Designing an antibody Fv against a putative quinol monooxygenase from Simiduia

The target, a putative quinol monooxygenase or possibly one domain of it: MSATRINRFVAKAGQADALKLFLTELIPYITASPGCESCELLQQESQKTEFFIVEKWHDKAAHQASVAGFPKDKIQSAMALLAEAPQGNYYQRC

The starting Fv, heavy and light chains: VH: QVQLVQSGAEVKKPGSSVKVSCKASGYDDEINYDNWVRQAPGQGLEWMGEIYPDDGKTYYNEKFKAKATITADKSTSTAYMELSSLRSEDTAVYYCARRPAFTLPAPFYWGQGTTVTVSS VL: DIQMTQSPSSLSASVGDRVTITCRASQDVQVVLNWYQQKPGKAPKLLIYYADFLKSGVPSRFSGSGSGTDFTFTISSLQPEDIATYFCQQALYPPYTFGGGTKVEIK

This is the structural model for those sequences.
């Protein structure tokens, strides 16, 4: 069953550009992952520290395999840029 | 909410083995990484190992590699830890703990603990 | 193995006091540092992960800070229910080692 994943990221003050760089580099990895149908990085127009990644997947398992395949050390080091824990959920098409 | 329920307390003789179970219940959409943590009487916490659900690969603290065998049964949502060749030094409370996503560095859910007592 | 040195090993403070606990890693663990609360006879409870992310449902009087090798855990206003032992844990490189704990008591 197809799945949409939406993840929200909020940078610490002064870290918006660094977070944007990291998330921009993450997009090719996600897009190339088996089962990825589309992936978009969005930045809030006025709150420049706020980002979303909207991902479409063949199923939840494809998304989960992509997450597990990403270098853990890069994920962990990126957490230093965030003001709060990333928030993500699965959504279904209405 | 995920709840972890461990098997009951065990009293064992030296040289025997014990297998502790940890059954998860409740809804969870994410892959879950089961950890085992030991606490000897009056002592601190020791990470023993973690099993990855994708391939069943287990990562052990070297201190426990010859002592513990960590397994999981995905169909029953149950993790297991077997301790072999028990000695009095293995007397401790053993916790299972579940890290609910690859990207999280810590278990969010903990079992109640299983006391294993090894006495001659 | 990365050694985690926690200090103090115990402390006593009054209700309402600010309590500070430190944790030092023997090598750089970036921000991959967790804080747990453990009450006698109970399992540990995660309070803080990634050095400063407060777990949902944990009171806001708890906070964490630091990166690299030096980390701080703070209770801004100690409450009677905060009597417990607190542990740090690095989770960057296995084995994921815990600090020795800090026993917090009320005067």
């Amino acid at each position: 069953m197809s799945a949409t994943r939406i993840n929200r990221f909020v940078a610490k003050a002064g870290q918006a550009d660094a977070l944007k760089l990291f998330l921009t580099e993450l997009i090719p990895y996600i897009t190339a992952s088996p089962g990825c149908e589309s992936c978009e990085l969005l930045q809030q127009e006025s709150q420049k520290t706020e980002f979303f990644i909207v991902e479409k997947w063949h199923d939840k398992a494809a998304h989960q395999a992509s997450v597990a395949g990403f270098p853990k050390d890069k994920i962990q080091s990126a957490m230093a840029l965030l003001a709060e824990a990333p928030q993500g959920n699965y959504y279904q098409r209405c | 909410q995920v709840q972890l329920v461990q098997s009951g307390a065990e009293v064992k003789k030296p040289g025997s083995s014990v297998k502790v179970s940890c059954k998860a219940s409740g809804y969870d959409d994410e892959i879950n990484y089961d950890n085992w943590v030991r606490q000897a009487p009056g002592q601190g916490l020791e990470w023993m190992g973690e099993i990855y659900p994708d391939d069943g690969k287990t990562y052990y603290n070297e201190k426990f590699k010859a002592k513990a065998t960590i397994t999981a049964d995905k169909s029953t949502s149950t993790a297991y830890m077997e301790l072999s060749s028990l000695r009095s030094e293995d007397t401790a409370v053993y916790y299972c703990a579940r890290r609910p996503a690859f990207t999280l560095p810590a278990p969010f859910y903990w079992g109640q603990g299983t006391t294993v007592t090894v006495s001659s | 193995d990365i050694q985690m040195t926690q200090s103090p090993s115990s402390l006593s403070a009054s209700v309402g006091d600010r309590v500070t606990i430190t944790c030092r890693a023997s090598q750089d663990v970036q921000v991959v540092l967790n804080w747990y609360q453990q009450k006698p006879g109970k399992a540990p409870k995660l309070l803080i992960y990634y050095a400063d992310f407060l777990k949902s449902g944990v009171p806001s009087r708890f906070s964490g800070s630091g990166s690299g090798t030096d980390f701080t855990f703070t209770i801004s206003s100690l409450q009677p229910e905060d009597i417990a032992t607190y542990f740090c844990q690095q989770a960057l490189y296995p084995p994921y080692t815990f600090g020795g704990g800090t026993k917090v008591e009320i005067k």

The site is largely helical, running from target K60 to A80, with a loop at L82 to P86 and outlying residues such as R5 and K12. Binder residues are always marked heavy or light, and unmarked residues belong to the target. Numbering is sequential along each chain and follows no antibody scheme. All structures and binding effects here are computed, and none is measured.

At the start, heavy D29 and heavy E30 form salt bridges with K60 and R5, and heavy F102 lies against V67, A68, K72 and I75. Heavy R99 sits near the similarly charged K72. The light chain covers Q76, M79, A80 and the loop beyond. Each design is compared with the current lead, initially this Fv, and its swaps are kept only if it takes over.

The first design is light F53Y, in CDR-L2, where the phenylalanine rests on M79, L82, E84 and A85. It is predicted to bind more weakly. No reliable pose emerges, so we can only suppose that the added hydroxyl is hard to accommodate against the nonpolar parts of this patch.

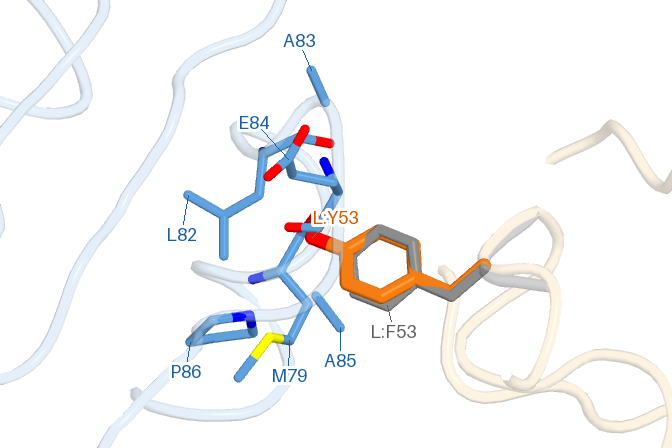
Light F53Y laid onto the earlier pose near M79 and L82 to P86, with the old side chain gray, the new one orange and target residues blue. Dashes in these pictures mark polar contacts in a single prediction; a bond that most other predictions lack is treated as absent in the text.

Light Q30N shortens a CDR-L1 side chain that only grazes D73, Q76 and S77. This Fv is also predicted to bind more weakly, and its placement is uncertain. The amide may need the reach of glutamine, but the contacts do not settle the matter.

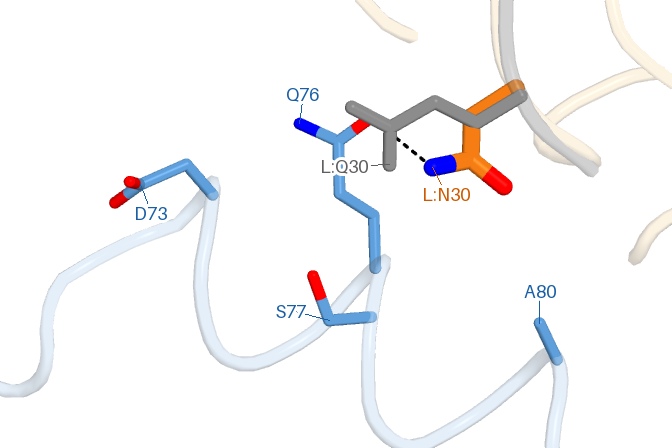
Light Q30N beside D73, Q76, S77 and A80.

Light L92R replaces a CDR-L3 leucine that brushes Q76. The design is predicted to bind much more tightly and becomes the current lead. The arginine also just brushes Q76, so the contacts do not explain the gain. A long, positive side chain may be more at home than leucine beside a polar surface that includes the acidic D73.

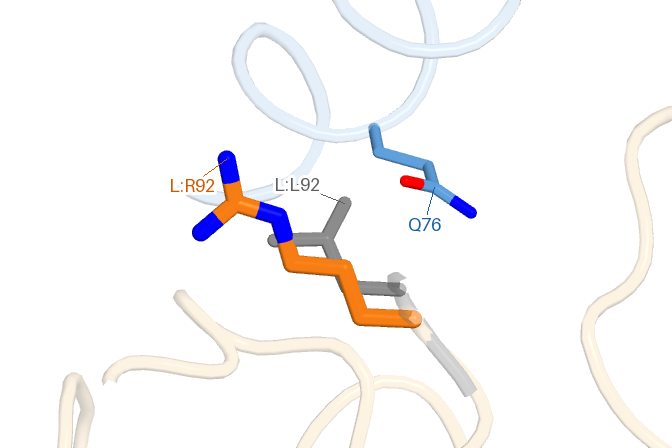
Light L92R beside Q76.

Heavy P105F changes a CDR-H3 proline that has no lasting contact with the target. The prediction is for much weaker binding, with no dependable pose. Proline restricts the backbone, so exchanging it for a bulky ring may disturb the loop as it sits in this lead.

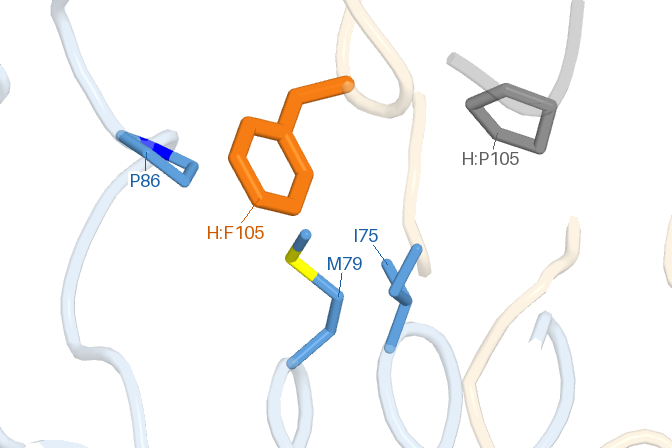
Heavy P105F laid onto the earlier pose near I75, M79 and P86.

Next is heavy I31V + R99E + A101L + F102L. In the current lead, heavy I31 of CDR-H1 touches Q64. In CDR-H3, heavy F102 lies on V67 and A68, while heavy R99 and heavy A101 have no regular partner. The combination is predicted to bind more tightly, and all four swaps are carried forward.

Heavy E99 now forms a salt bridge with K72, heavy V31 keeps Q64, heavy L101 skims V67, and heavy L102 meets Q64, V67 and Y90. The pose shifts as well. Heavy Y52 reaches A68, heavy L104 reaches P86, and light A91 gains a backbone hydrogen bond with Q76. In exchange, heavy E30 leaves R5, heavy T103 leaves I75 and light Y49 leaves A85. Reversing the charge near a lysine is an attractive explanation, but no swap can be credited separately.

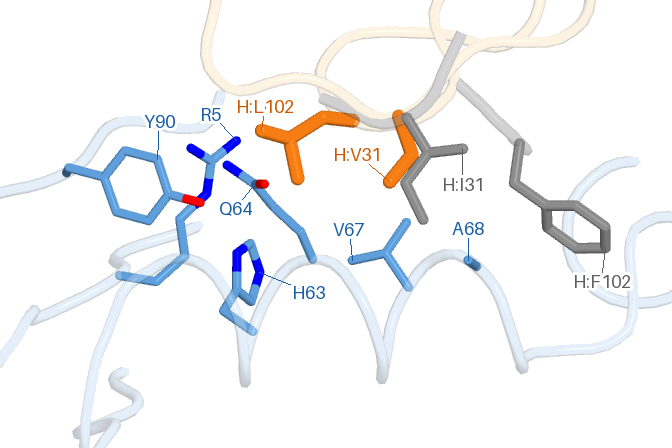
Heavy F102L + I31V near R5, H63, Q64, V67, A68 and Y90, with the old binder laid onto the new pose.

Light F53T puts a small polar residue in place of the ring, which now contacts E84 and A85. This design is predicted to bind much more weakly. Threonine makes no persistent contact, probably because it is too short to reach the loop, and light Q30 loses its hold on S77, including a hydrogen bond.

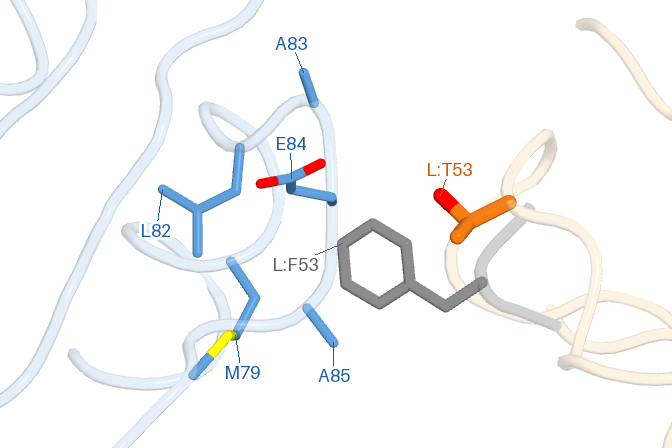
Light F53T beside M79 and L82 to A85.

In CDR-L1, light V32P replaces a valine that leans on Q76. Predicted binding is much weaker. Proline still touches Q76, but light Q30 no longer nestles against S77. Because proline lacks a backbone NH and limits backbone angles, the cost may lie in the shape of the loop.

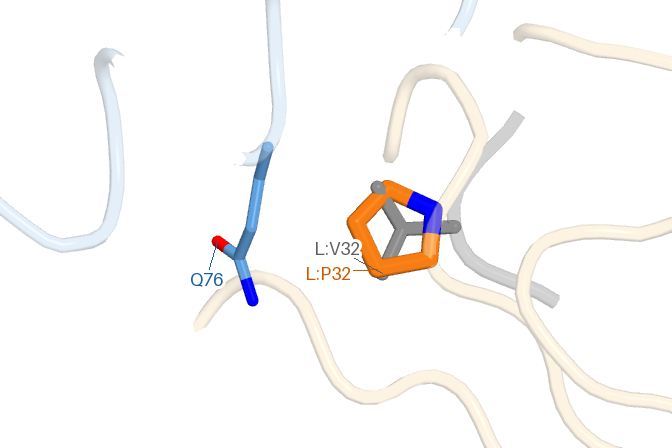
Light V32P beside Q76.

Heavy V31L + E50Q + P105V comes together with light V31Y. Beforehand, heavy V31 contacts Q64, heavy E50 of CDR-H2 has a salt bridge with K72, heavy P105 grazes I75, and light V31 covers M79 and A80. The result is predicted to bind much more weakly. Heavy L31 keeps Q64, but heavy Q50 and heavy V105 hold nothing, and light Y31 retains only A80. Heavy L104 loses P86 and light Q30 loosens from S77, although heavy L101 settles on V67 and light Y49 regains A85. The lost charge pair and reduced nonpolar contact are both plausible causes.

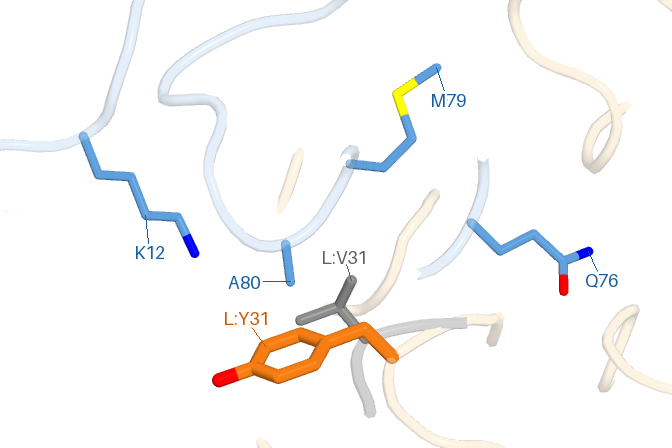
Light V31Y near K12, Q76, M79 and A80.

Light R92N exchanges the arginine, which in this lead lies against D73, for a short neutral amide. The Fv is predicted to bind more weakly. Asparagine misses D73 and only brushes Q76, much as leucine did. This suggests that length or positive charge matters here, and that polarity alone is not enough.

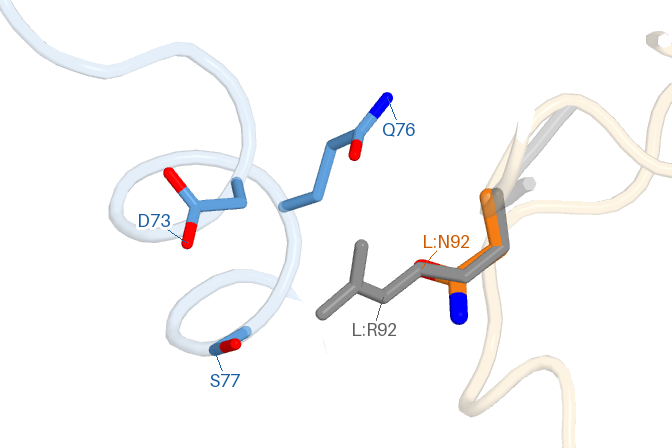
Light R92N beside D73, Q76 and S77.

Consider heavy D29W + E50Q + L101V with light F53M. Heavy D29 of CDR-H1 pairs with K60 and has a backbone hydrogen bond with Q64, heavy E50 pairs with K72, heavy L101 skims V67, and light F53 contacts E84 and A85. The design is predicted to bind much more weakly and cannot be placed reliably. Removing acidic partners from both lysines could be costly, though the loss of the light chain ring may matter too.

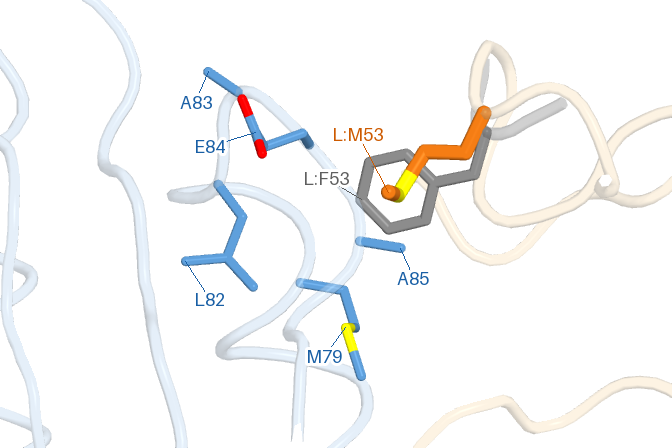
Light F53M laid onto the earlier pose near M79 and L82 to A85.

Another design joins heavy D29S + Y52R + L104M to light R92Y. Heavy D29 holds K60 and Q64, heavy Y52 of CDR-H2 touches A68, heavy L104 of CDR-H3 covers M79 and P86, and light R92 meets D73. Binding is predicted to be far weaker. Heavy S29 and heavy R52 have no stable partners, heavy M104 only grazes P86, and light Y92 only grazes Q76. Light Y49 recovers A85, but every swapped position loses contact, so the damage may well be shared.

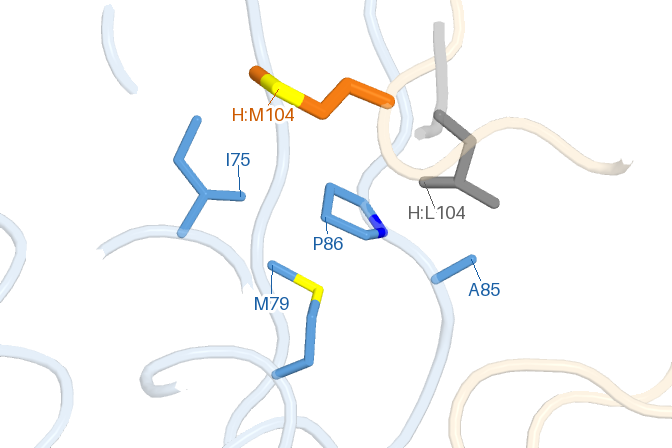
Heavy L104M near I75, M79, A85 and P86.

Light F53L puts a branched, nonpolar side chain where the ring meets E84 and A85. It is predicted to bind much more weakly. Leucine keeps only E84, and light Q30 loosens from S77, even as light D52 gains a salt bridge with K12 and light R92 a hydrogen bond with Q76. Taken with tyrosine and threonine, this suggests that the patch prefers a broad, flat ring without a polar tip.

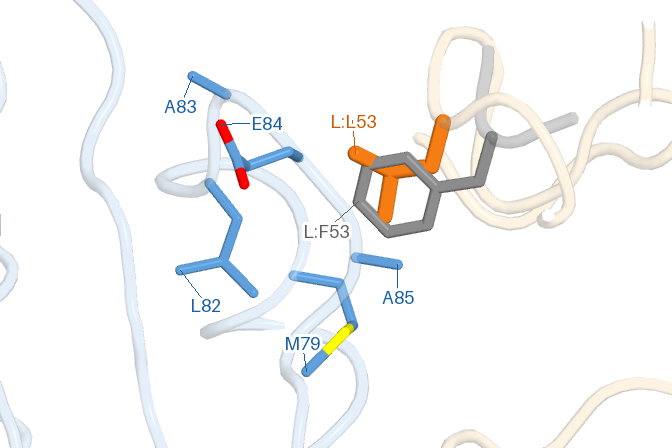
Light F53L beside M79 and L82 to A85.

Heavy P105F is now made in the current lead, where the proline lightly touches I75. The design is predicted to bind more tightly and takes over as the current lead. The ring lies against K72, plausibly along the hydrocarbon stem of the lysine. Heavy L101 settles on Q64 and V67 and light D52 pairs with K12, while heavy E99 loses its salt bridge with K72. The same swap was strongly unfavorable before the four heavy chain swaps, so the altered CDR-H3 and shifted pose probably give the ring a place to sit.

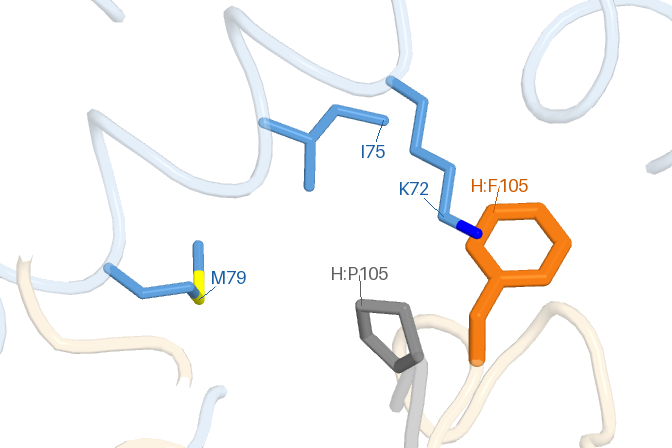
Heavy P105F near K72, I75 and M79.

Heavy L101K is combined with light V31F + V32Q + Y96D. Heavy L101 covers Q64, V67 and A68, light V31 covers M79 and A80, light V32 contacts Q76, and light Y96 of CDR-L3 brushes K72. This Fv is predicted to bind much more weakly. Without a trustworthy pose we can only guess, but a charge facing V67 and A68 or crowding in CDR-L1 could each contribute.

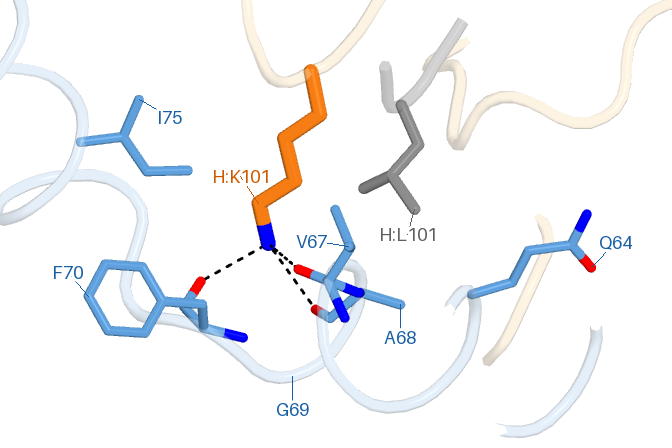
Heavy L101K near Q64, V67 to F70 and I75.

Light Y50D + D52E + F53Y + R92V alters CDR-L2 and CDR-L3. Light Y50 rests on Q76 and M79, light D52 pairs with K12, light F53 spans M79, L82, E84 and A85, and light R92 touches D73 and hydrogen bonds to Q76. Much weaker binding is predicted, and the pose is unresolved. Changing both rings around M79 while removing the arginine probably disrupts much of the light chain interface.

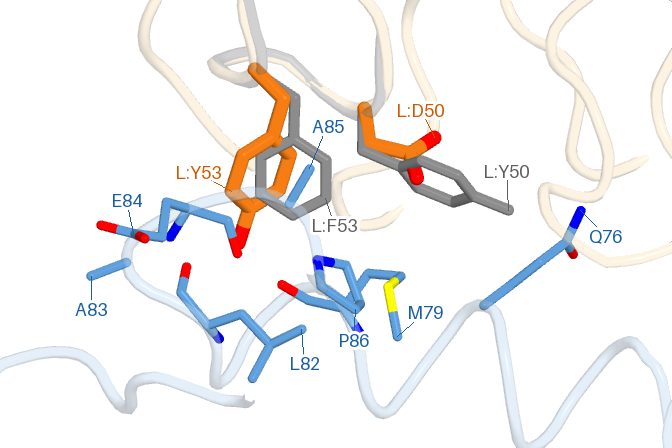
Light F53Y + Y50D laid onto the earlier pose near Q76, M79 and L82 to P86.

Light F53Q places a flexible amide where the ring spans M79, L82, E84 and A85. The design is predicted to bind much more weakly. It gives no reliable pose to inspect, but the result fits a preference for a flat, nonpolar surface at this position.

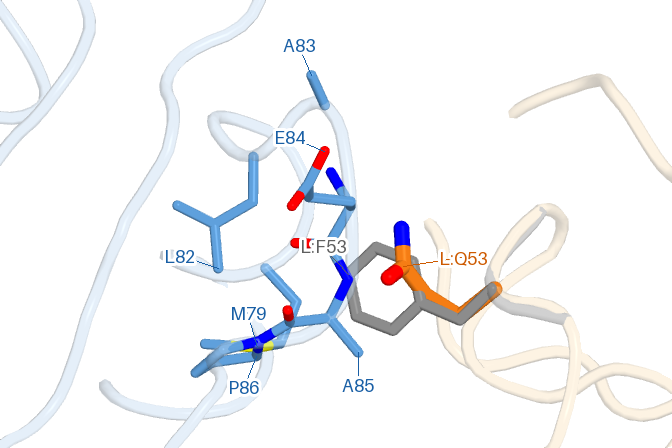
Light F53Q laid onto the earlier pose near M79 and L82 to P86.

The best design overall carries heavy I31V + R99E + A101L + F102L + P105F and light L92R. It is predicted to bind much more tightly than the starting Fv, and its interface is modelled with confidence.

Its sequence: VH: QVQLVQSGAEVKKPGSSVKVSCKASGYDDEVNYDNWVRQAPGQGLEWMGEIYPDDGKTYYNEKFKAKATITADKSTSTAYMELSSLRSEDTAVYYCAREPLLTLFAPFYWGQGTTVTVSS VL: DIQMTQSPSSLSASVGDRVTITCRASQDVQVVLNWYQQKPGKAPKLLIYYADFLKSGVPSRFSGSGSGTDFTFTISSLQPEDIATYFCQQARYPPYTFGGGTKVEIK

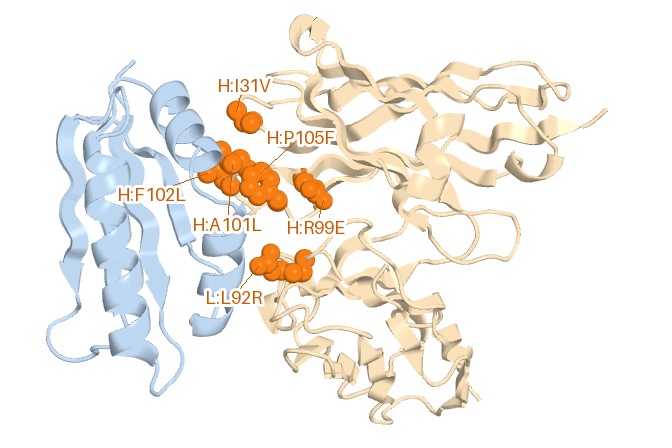
The final complex, with the target pale blue, the binder pale orange and side chains that differ from the start as orange spheres.

The predictions favor a binder that surrounds M79 with nonpolar surface, supplied here by light V31, light Y50, light F53 and heavy L104, which also reaches P86. The evidence is clearest for phenylalanine at light 53, where tyrosine, threonine, leucine and glutamine each weaken predicted binding on their own. In CDR-H3, leucines at heavy 101 and 102 cover Q64, V67, A68 and Y90, though their benefit is seen only as part of a group. Phenylalanine at heavy 105, against K72, is favored only with that group in place.

Around this core, the predictions favor matched polar partners: arginine at light 92 for D73 and Q76, glutamine at light 30 for S77 and, on less direct evidence, aspartates at heavy 29 and light 52 for K60 and K12. They argue against proline at light 32, shorter side chains at light 30 and 92, any tested replacement of light F53, and combinations that strip acidic partners from the target's lysines or put charges on its nonpolar patches.